A protein surface that mixes exposed methionines with charged side chains poses a double problem: a binder must cover the greasy atoms while giving polar partners to any charges it shields from water. The YCII-related domain-containing protein from Devosiaceae presented such a site, formed mainly by a helix and the loop after it. The binder was an antibody Fv. Every structure and binding outcome described here was computed, not measured.

Target sequence: MAKFLAIYTGTATATEKAQAEGRVDEAAGMKAWGEWMDANASRVVDPGGPLGKTKKIGPGGVADITNTAAAYMIVEAPDHEAAAEMFRNHAHFTHFPGEGVEVMPILQMPAGD

Starting Fv: VH: QVQLQHSGGGLEQPGGSLRISCAASGFTEPVHGSSWVRQAPGKGLQWVSTIYETIPYEHYADSVRGRFTVSRDTSKNMVYLQMNSLRVEDTALYYCVKYEAALEFWGQGTLVTVSS VL: DIQMTQSPATLSVSPGETVTLSCRASQSVEYHVAWYRHKAGQAPMILVSGASVRASGAPARFSGSGYGTEFTLTITSLQSEDFAVYYCLQTQKSPRTFGQGTKVEVK

Co-folded model of the target and the binder:
């Protein structure tokens, strides 16, 4: 089994627009999210959580930036395709106005990195 | 070492109430969900209820919905099952199950007996 | 609720044999099936999750397969601790539901 980082992508603007248009059934969305957890609980390494504002640190110092990372989770799966498949039809983008889920392997570091 | 400690089982009459609980120790990562599974004498396993730390979602077997309530105390790493309006068919060995990282851990169970 | 039906109900076998247990769902559960071994006097032990992924700590002789409504658990070179009851569990839809069990016993 390998570990994978899942980044839930989306924007507050898309959420606000969907709510104003009455397109979010929160009860159905939360049920779908809970059923996802029921199906996948034994593969969740870190249930993660929502992400706040982003600071970027580089040669010019500290800057406030915007990206689309809204939440994260860490899962375990046999390979990358299996990890991606876990998030097929996830409530984040089927019931809530999320953009998608980006899934990438967490690689083992050589010693000291 | 991970340990799950059951408490609160025992004998009750039909229509009565009982609360069972399960404490966990020895985990190196936070528990992110808990379940109750039961086995009646001479019967198979039945998944009774599940609760998660990170979402407001709980589920119950049809036979207990409206009578049983699952709850948790994160600071004590405890999960509870409040069993009201007990019936003879609720007689079973009740296991707690806890999820930590990508592992599930089972307790040894506590016996609940409902008889007149 | 999704009904899970296991077959056979009982299987009489000798140590060292290879056995295959079956589980059928009343509707598609995709790959969201787990398998458990339950030995008398002990808590159940997860063997397989996601239809085919061996659980951490489960012996390599256990393997699962299936998608949709039909699932199997295969035990190669059956050991003395494998004489037990086996359950499949679907986790696709709430509530989670077990099959009725398959008892594997010594011939």
């Amino acid at each position: 089994m390998a570990k994978f980082l899942a980044i839930y992508t989306g924007t507050a603007t898309a959420t606000e627009k969907a709510q104003a248009e009455g397109r979010v059934d929160e009860a159905a969305g939360m049920k779908a999210w809970g059923e996802w957890m029921d199906a996948n609980a034994s593969r969740v390494v870190d249930p993660g959580g929502p992400l706040g504002k982003t600071k970027k640190i580089g040669p010019g110092g500290v800057a406030d930036i915007t990206n689309t990372a809204a939440a994260y989770m860490i899962v375990e799966a046999p390979d990358h395709e299996a990890a991606a498949e876990m998030f097929r039809n996830h409530a984040h983008f089927t019931h809530f106005p999320g953009e998608g889920v980006e899934v990438m392997p967490i690689l083992q570091m050589p010693a000291g990195d | 070492q991970v340990q799950l400690q059951h408490s609160g089982g025992g004998l009750e009459q039909p229509g009565g109430s009982l609360r069972i609980s399960c404490a966990a120790s020895g985990f190196t990562e936070p528990v992110h969900g808990s379940s109750w599974v039961r086995q009646a004498p001479g019967k198979g396993l039945q998944w009774v209820s599940t609760i998660y730390e990170t979402i407001p979602y709980e589920h119950y077997a049809d036979s207990v919905r409206g009578r049983f309530t699952v709850s948790r105390d994160t600071s004590k790493n405890m999960v509870y099952l409040q069993m009201n309006s007990l019936r003879v068919e609720d007689t079973a060995l009740y296991y707690c199950v806890k999820y930590e990282a990508a592992l599930e851990f089972w307790g040894q169970g506590t016996l609940v007996t409902v008889s007149s | 609720d999704i009904q899970m039906t296991q077959s056979p109900a009982t299987l009489s076998v000798s140590p060292g044999e290879t056995v295959t247990l079956s589980c059928r769902a009343s509707q598609s559960v995709e790959y969201h099936v787990a398998w458990y071994r339950h030995k008398a006097g002990q808590a159940p032990m997860i063997l397989v999750s996601g239809a085919s992924v061996r659980a951490s700590g489960a012996p390599a002789r256990f393997s699962g397969s299936g998608y949709g409504t039909e699932f199997t658990l295969t035990i190669t070179s059956l050991q003395s601790e494998d004489f037990a009851v086996y359950y499949c569990l679907q986790t696709q839809k709430s509530p989670r539901t077990f099959g009725q069990g398959t008892k594997v016993e010594v011939k």

The prefixes H: and L: mark the heavy and light chains, and target residues carry none. Numbering is sequential along each chain, not by an antibody scheme.

The first design made the change H:Y52M in CDR-H2, where the tyrosine lay against Met37 and Asp38 of the helix and hydrogen-bonded to Asp38. It was predicted to bind far worse than the starting Fv, which remained the incumbent, the best design so far. No reliable pose emerged. Methionine is hydrophobic, but probably could not replace a rigid ring bearing a hydrogen-bond donor.

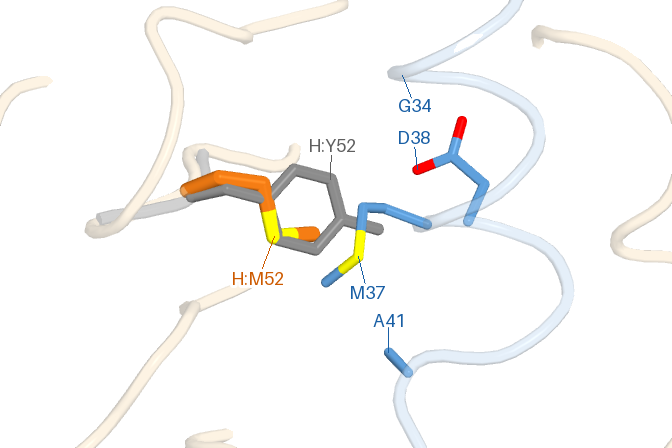
H:Y52M laid onto the earlier pose, with the old side chain gray, the new one orange, and target residues Gly34, Met37, Asp38 and Ala41 blue. Only one of the repeated predictions is pictured each time, with dashes for its possible hydrogen bonds; the text goes by what most predictions agree on, which may be fewer bonds.

In CDR-L2, L:A51D replaced an alanine that had no consistent contact with the target. This design outperformed the incumbent in silico and became the parent of subsequent designs. The aspartate made no consistent contact either, so the modelled interface did not explain the gain.

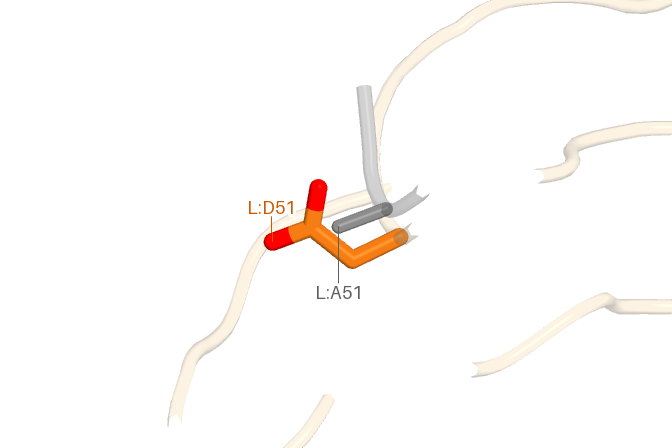
L:A51D, with no target residue near enough to be drawn.

The change L:R96V removed a CDR-L3 arginine that rested on Asp38 and formed a salt bridge with it. The design was far inferior by the score and was discarded. It could not be placed on the target with confidence. A short, nonpolar valine presumably left the carboxylate without a countercharge.

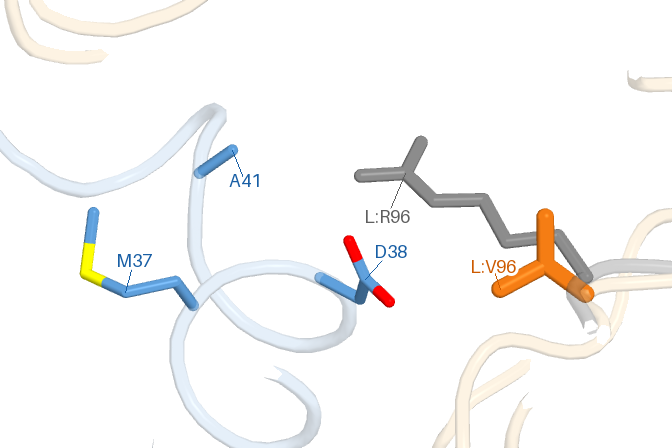
L:R96V laid onto the earlier pose, beside Met37, Asp38 and Ala41.

Next, H:Y99G removed the side chain of a CDR-H3 tyrosine that touched Ala41, just past the helix. The change was predicted to diminish binding greatly, and the tyrosine stayed. No dependable pose was found. Glycine may have both left a cavity and made the antibody loop too flexible.

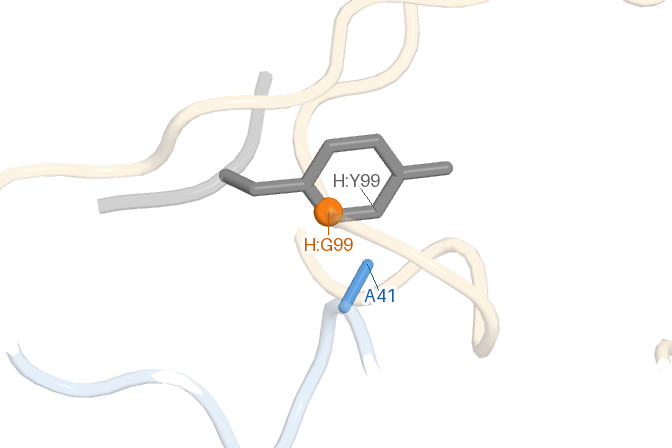
H:Y99G laid onto the earlier pose, beside Ala41.

The change L:S94D altered a CDR-L3 serine that hydrogen-bonded to Lys31 and Glu35, also engaging Glu35 through packing and a backbone hydrogen bond. This design underperformed the incumbent in silico by a wide margin. Its placement was uncertain, but repulsion between the new carboxylate and Glu35 was a likely cause, despite the nearby lysine.

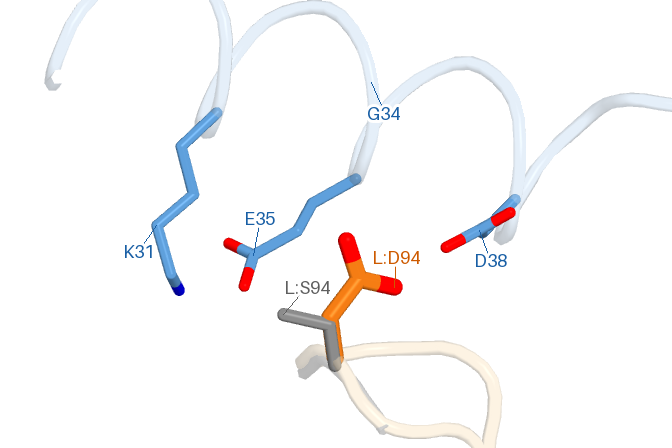
L:S94D laid onto the earlier pose, beside Lys31, Gly34, Glu35 and Asp38.

Back in CDR-H2, H:Y57N replaced a tyrosine that covered Met30, Lys31 and Gly34. The design was predicted to bind worse and was set aside. Asparagine only grazed those residues, and contacts shifted elsewhere. A glycine leaves a flat patch on a helix, which a broad ring probably covered better than a small amide.

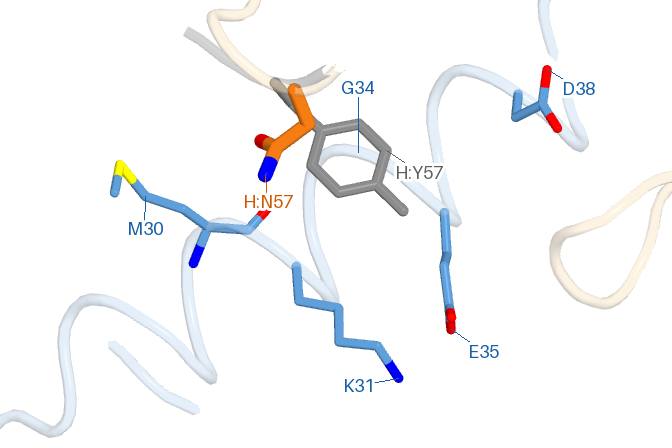
H:Y57N with Met30, Lys31, Gly34, Glu35 and Asp38.

In the same CDR, H:T50L exchanged a threonine that only brushed Asp38. The result was inferior to the incumbent by the score. Leucine made equally little contact, and away from the change L:Val53 lost touch with Arg43. A bulkier, wholly nonpolar group may have fitted poorly beside the aspartate and its partners.

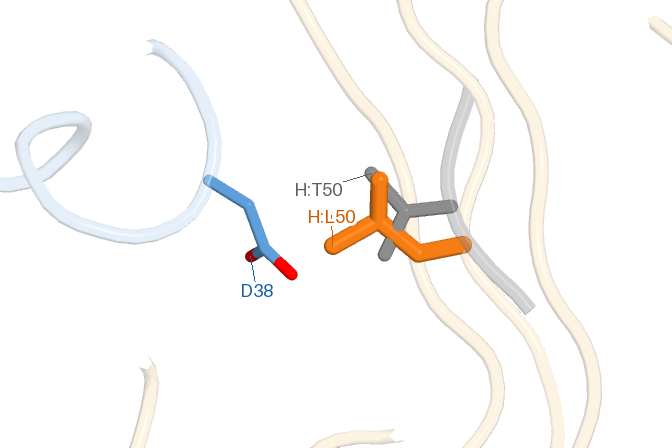
H:T50L with Asp38.

The change L:H32Y enlarged a CDR-L1 ring that sat against Ala39. It was predicted to leave binding about the same, so histidine was retained. Tyrosine sat against Ala39 too, suggesting that either ring sufficed to cover that methyl group.

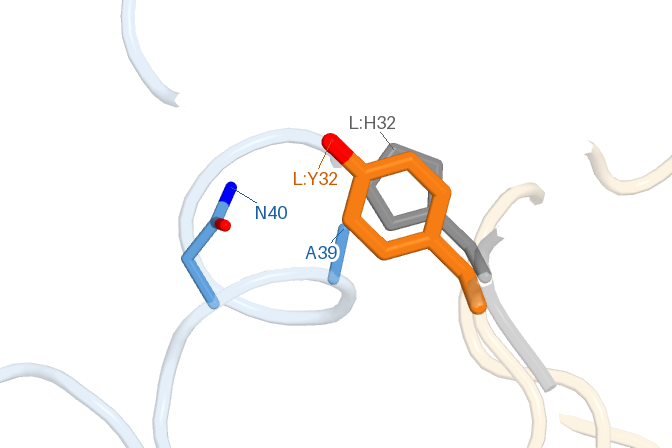
L:H32Y with Ala39 and Asn40.

With L:V53T, a CDR-L2 valine touching Met1 and Arg43 gave way to a polar residue of similar shape. The design was about level with the incumbent by the score and was not adopted. Threonine kept the Met1 contact and hydrogen-bonded to Arg43, while some heavy-chain contacts with Ala41 and Val44 disappeared. The new bond may have done little more than replace one to water.

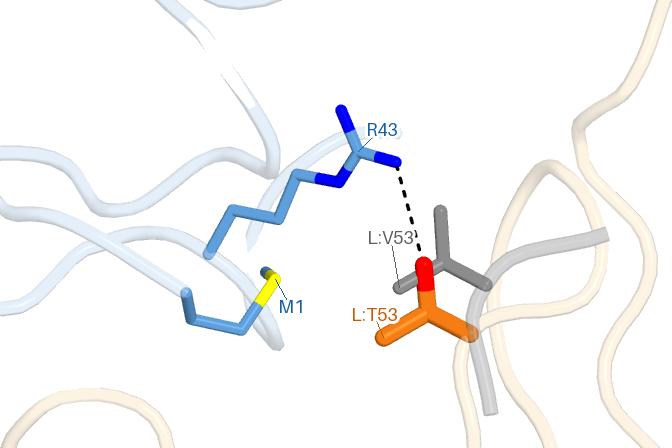
L:V53T with Met1 and Arg43.

Another design, H:Y99S, returned to the CDR-H3 tyrosine that contacted Ala41. It underperformed in silico, and the incumbent stood. Serine found no lasting contact, and the Fv adopted a different pose. Together with the glycine result, this suggested that the large ring helped to seat the antibody on the target.

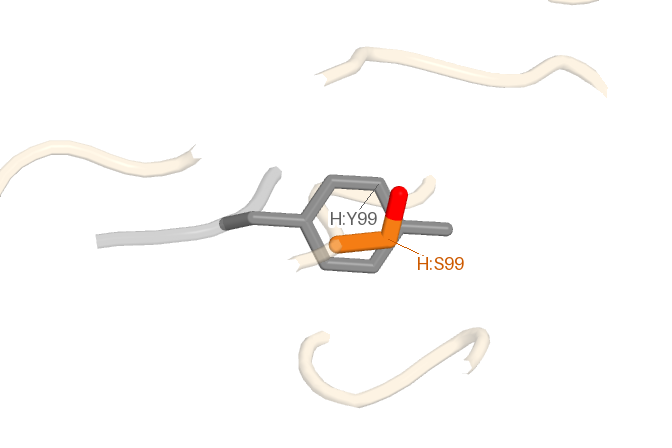
H:Y99S with the old binder laid onto the new pose and no target residue near enough to be drawn.

Further along CDR-H3, H:L103P replaced a leucine in marginal contact with Ser42. This change was predicted to diminish binding and was dropped. Proline did not steadily engage the target, H:Ala102 lost its contact with Arg43, and H:His32 moved its hydrogen bond from the backbone of Val44 to that of Ala41. Proline restricts the main chain, so it may have displaced its neighbours.

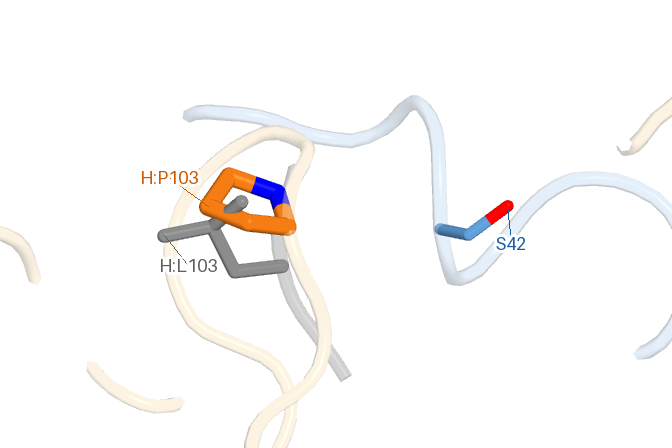
H:L103P with Ser42.

In CDR-H1, H:G33M added a long side chain where glycine had made no persistent contact. The design was predicted to bind better and became the incumbent, carrying L:A51D with it. Methionine reached Met37, Asp38 and Ala41, and neighbouring H:His32 now touched Met37, although a few other contacts were lost. The flexible side chain probably filled unused space over the end of the helix.

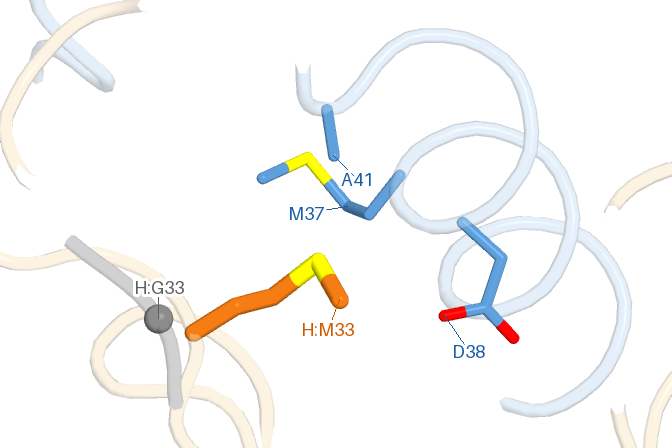
H:G33M with Met37, Asp38 and Ala41.

The change H:A102G trimmed a CDR-H3 alanine that lay against Ser42 and Arg43 and shared a main-chain hydrogen bond with Val44. The design roughly matched the incumbent in silico, and alanine was kept. Glycine preserved the hydrogen bond but lost the packing, while L:Asp51 gained a salt bridge to Arg43. Either the methyl group mattered little, it seemed, or the new contacts offset its loss.

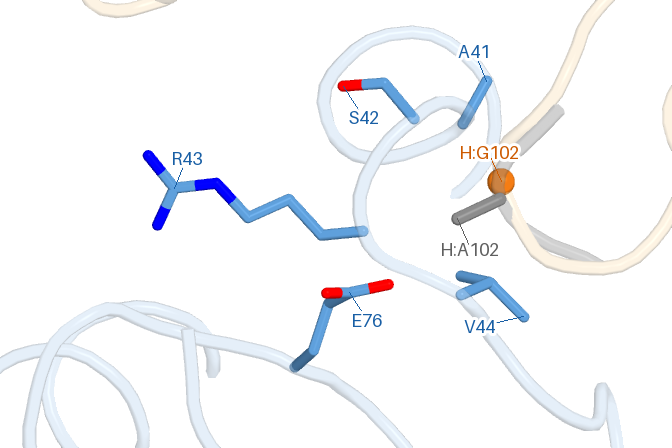
H:A102G with Ala41, Ser42, Arg43, Val44 and Glu76.

Then H:H32Y altered the CDR-H1 histidine nestled among Met37, Ala41, Val44 and Pro47. This design was superior by the score and took over as the incumbent. Tyrosine kept those contacts and added a hydrogen bond to the Met37 backbone. Elsewhere, H:Ile55 reached Met37 and L:Asp51 paired with Arg43, while H:Met33 lost Met37 and Ala41 and H:Thr54 lost Pro47. The larger ring likely suited this nonpolar patch, with a backbone carbonyl available to satisfy its hydroxyl.

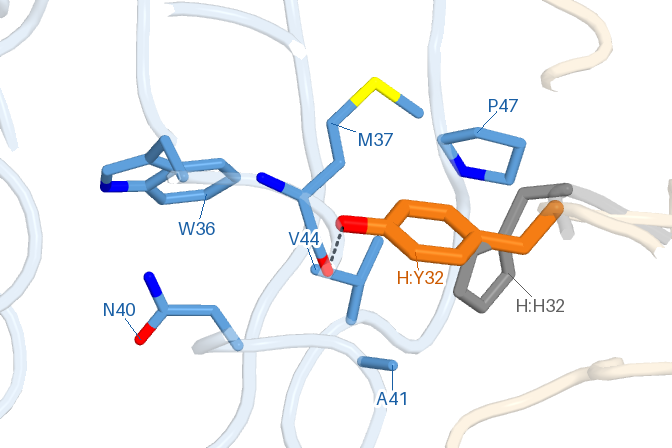
H:H32Y with Trp36, Met37, Asn40, Ala41, Val44 and Pro47.

The change H:Y52Q revisited the CDR-H2 tyrosine, which by now covered Gly34, Met37 and Asp38 and hydrogen-bonded to Asp38 and the Gly34 backbone. The design was predicted to bind much worse and was rejected. It yielded no trustworthy pose. Since neither nonpolar methionine nor polar glutamine could substitute, the position appeared to need the ring, perhaps together with its hydroxyl.

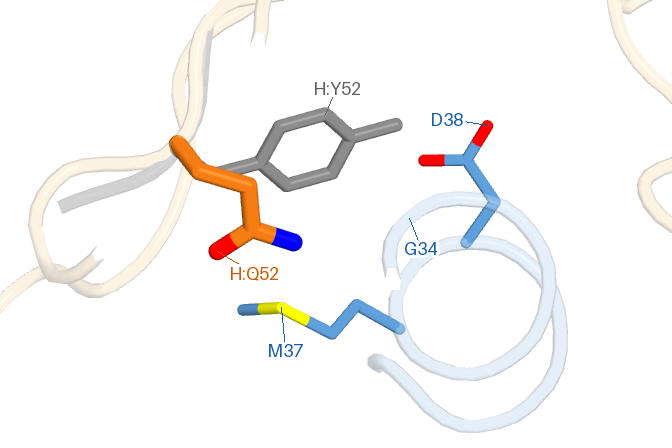
H:Y52Q laid onto the earlier pose, beside Gly34, Met37 and Asp38.

With H:Y32D, an acid replaced the CDR-H1 tyrosine that touched Met37, Ala41, Val44 and Pro47 and bonded to the Met37 backbone. In silico, the design greatly underperformed the incumbent. Aspartate retained only the Pro47 contact, and a salt bridge regained between L:Arg96 and Asp38 did not compensate. The side chain was probably too short to span the patch and too costly to strip of water.

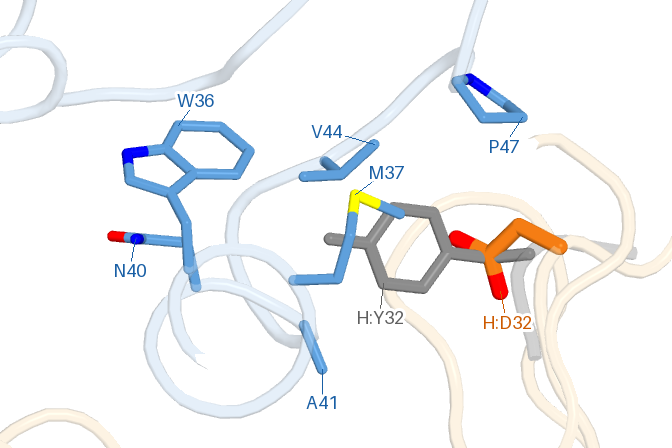
H:Y32D with Trp36, Met37, Asn40, Ala41, Val44 and Pro47.

In CDR-L3, L:T91V replaced a threonine whose backbone hydrogen-bonded to the backbone of Ala39. The design was predicted to bind about as well as the incumbent and was not carried forward. Valine made the same bond, which likely explained why the side-chain hydroxyl was dispensable.

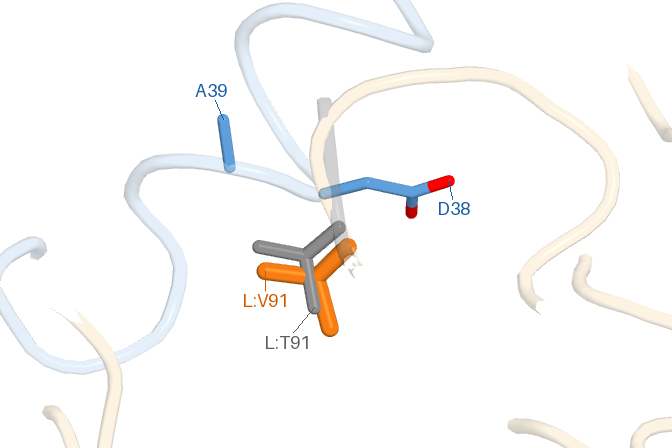
L:T91V with Asp38 and Ala39.

The best design overall therefore combined L:A51D, H:G33M and H:H32Y. It was predicted to bind far better than the starting Fv, although confidence in its modelled interface was only moderate.

Final Fv: VH: QVQLQHSGGGLEQPGGSLRISCAASGFTEPVYMSSWVRQAPGKGLQWVSTIYETIPYEHYADSVRGRFTVSRDTSKNMVYLQMNSLRVEDTALYYCVKYEAALEFWGQGTLVTVSS VL: DIQMTQSPATLSVSPGETVTLSCRASQSVEYHVAWYRHKAGQAPMILVSGDSVRASGAPARFSGSGYGTEFTLTITSLQSEDFAVYYCLQTQKSPRTFGQGTKVEVK

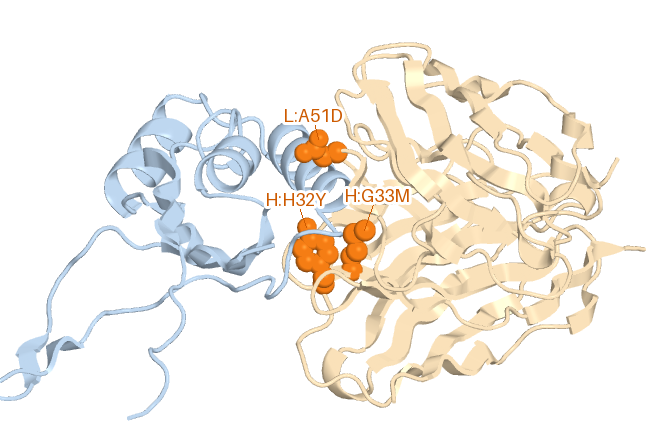
The whole final complex, with the target pale blue, the binder pale orange, and side chains that differ from the start as orange spheres.

Taken together, the predictions favored aromatic side chains along the helix and the start of the following loop. Tyrosine was preferred at H:32, over Met37, Ala41, Val44 and Pro47, and at H:52, over Gly34, Met37 and Asp38, in each case combining broad packing with hydrogen bonding. H:Tyr57, by Met30 and Lys31, and H:Tyr99, by Ala41, were also favored over smaller residues. At H:33, methionine was preferred to glycine.

Around this core, the predictions favored polar partners for the target's charges: L:Arg96 by Asp38, a neutral hydrogen-bonding serine at L:94 by Glu35, and L:Asp51 near Arg43, although that salt bridge appeared only in later designs. H:102 and L:91 bonded to the target through the main chain and tolerated conservative changes, as did the side-chain contacts at L:32 and L:53. The predictions argued against replacing the tyrosines with nonaromatic residues, removing the arginine or adding leucine at H:50 beside Asp38, introducing proline at H:103, and placing an acid next to Glu35 or in the nonpolar patch around Val44.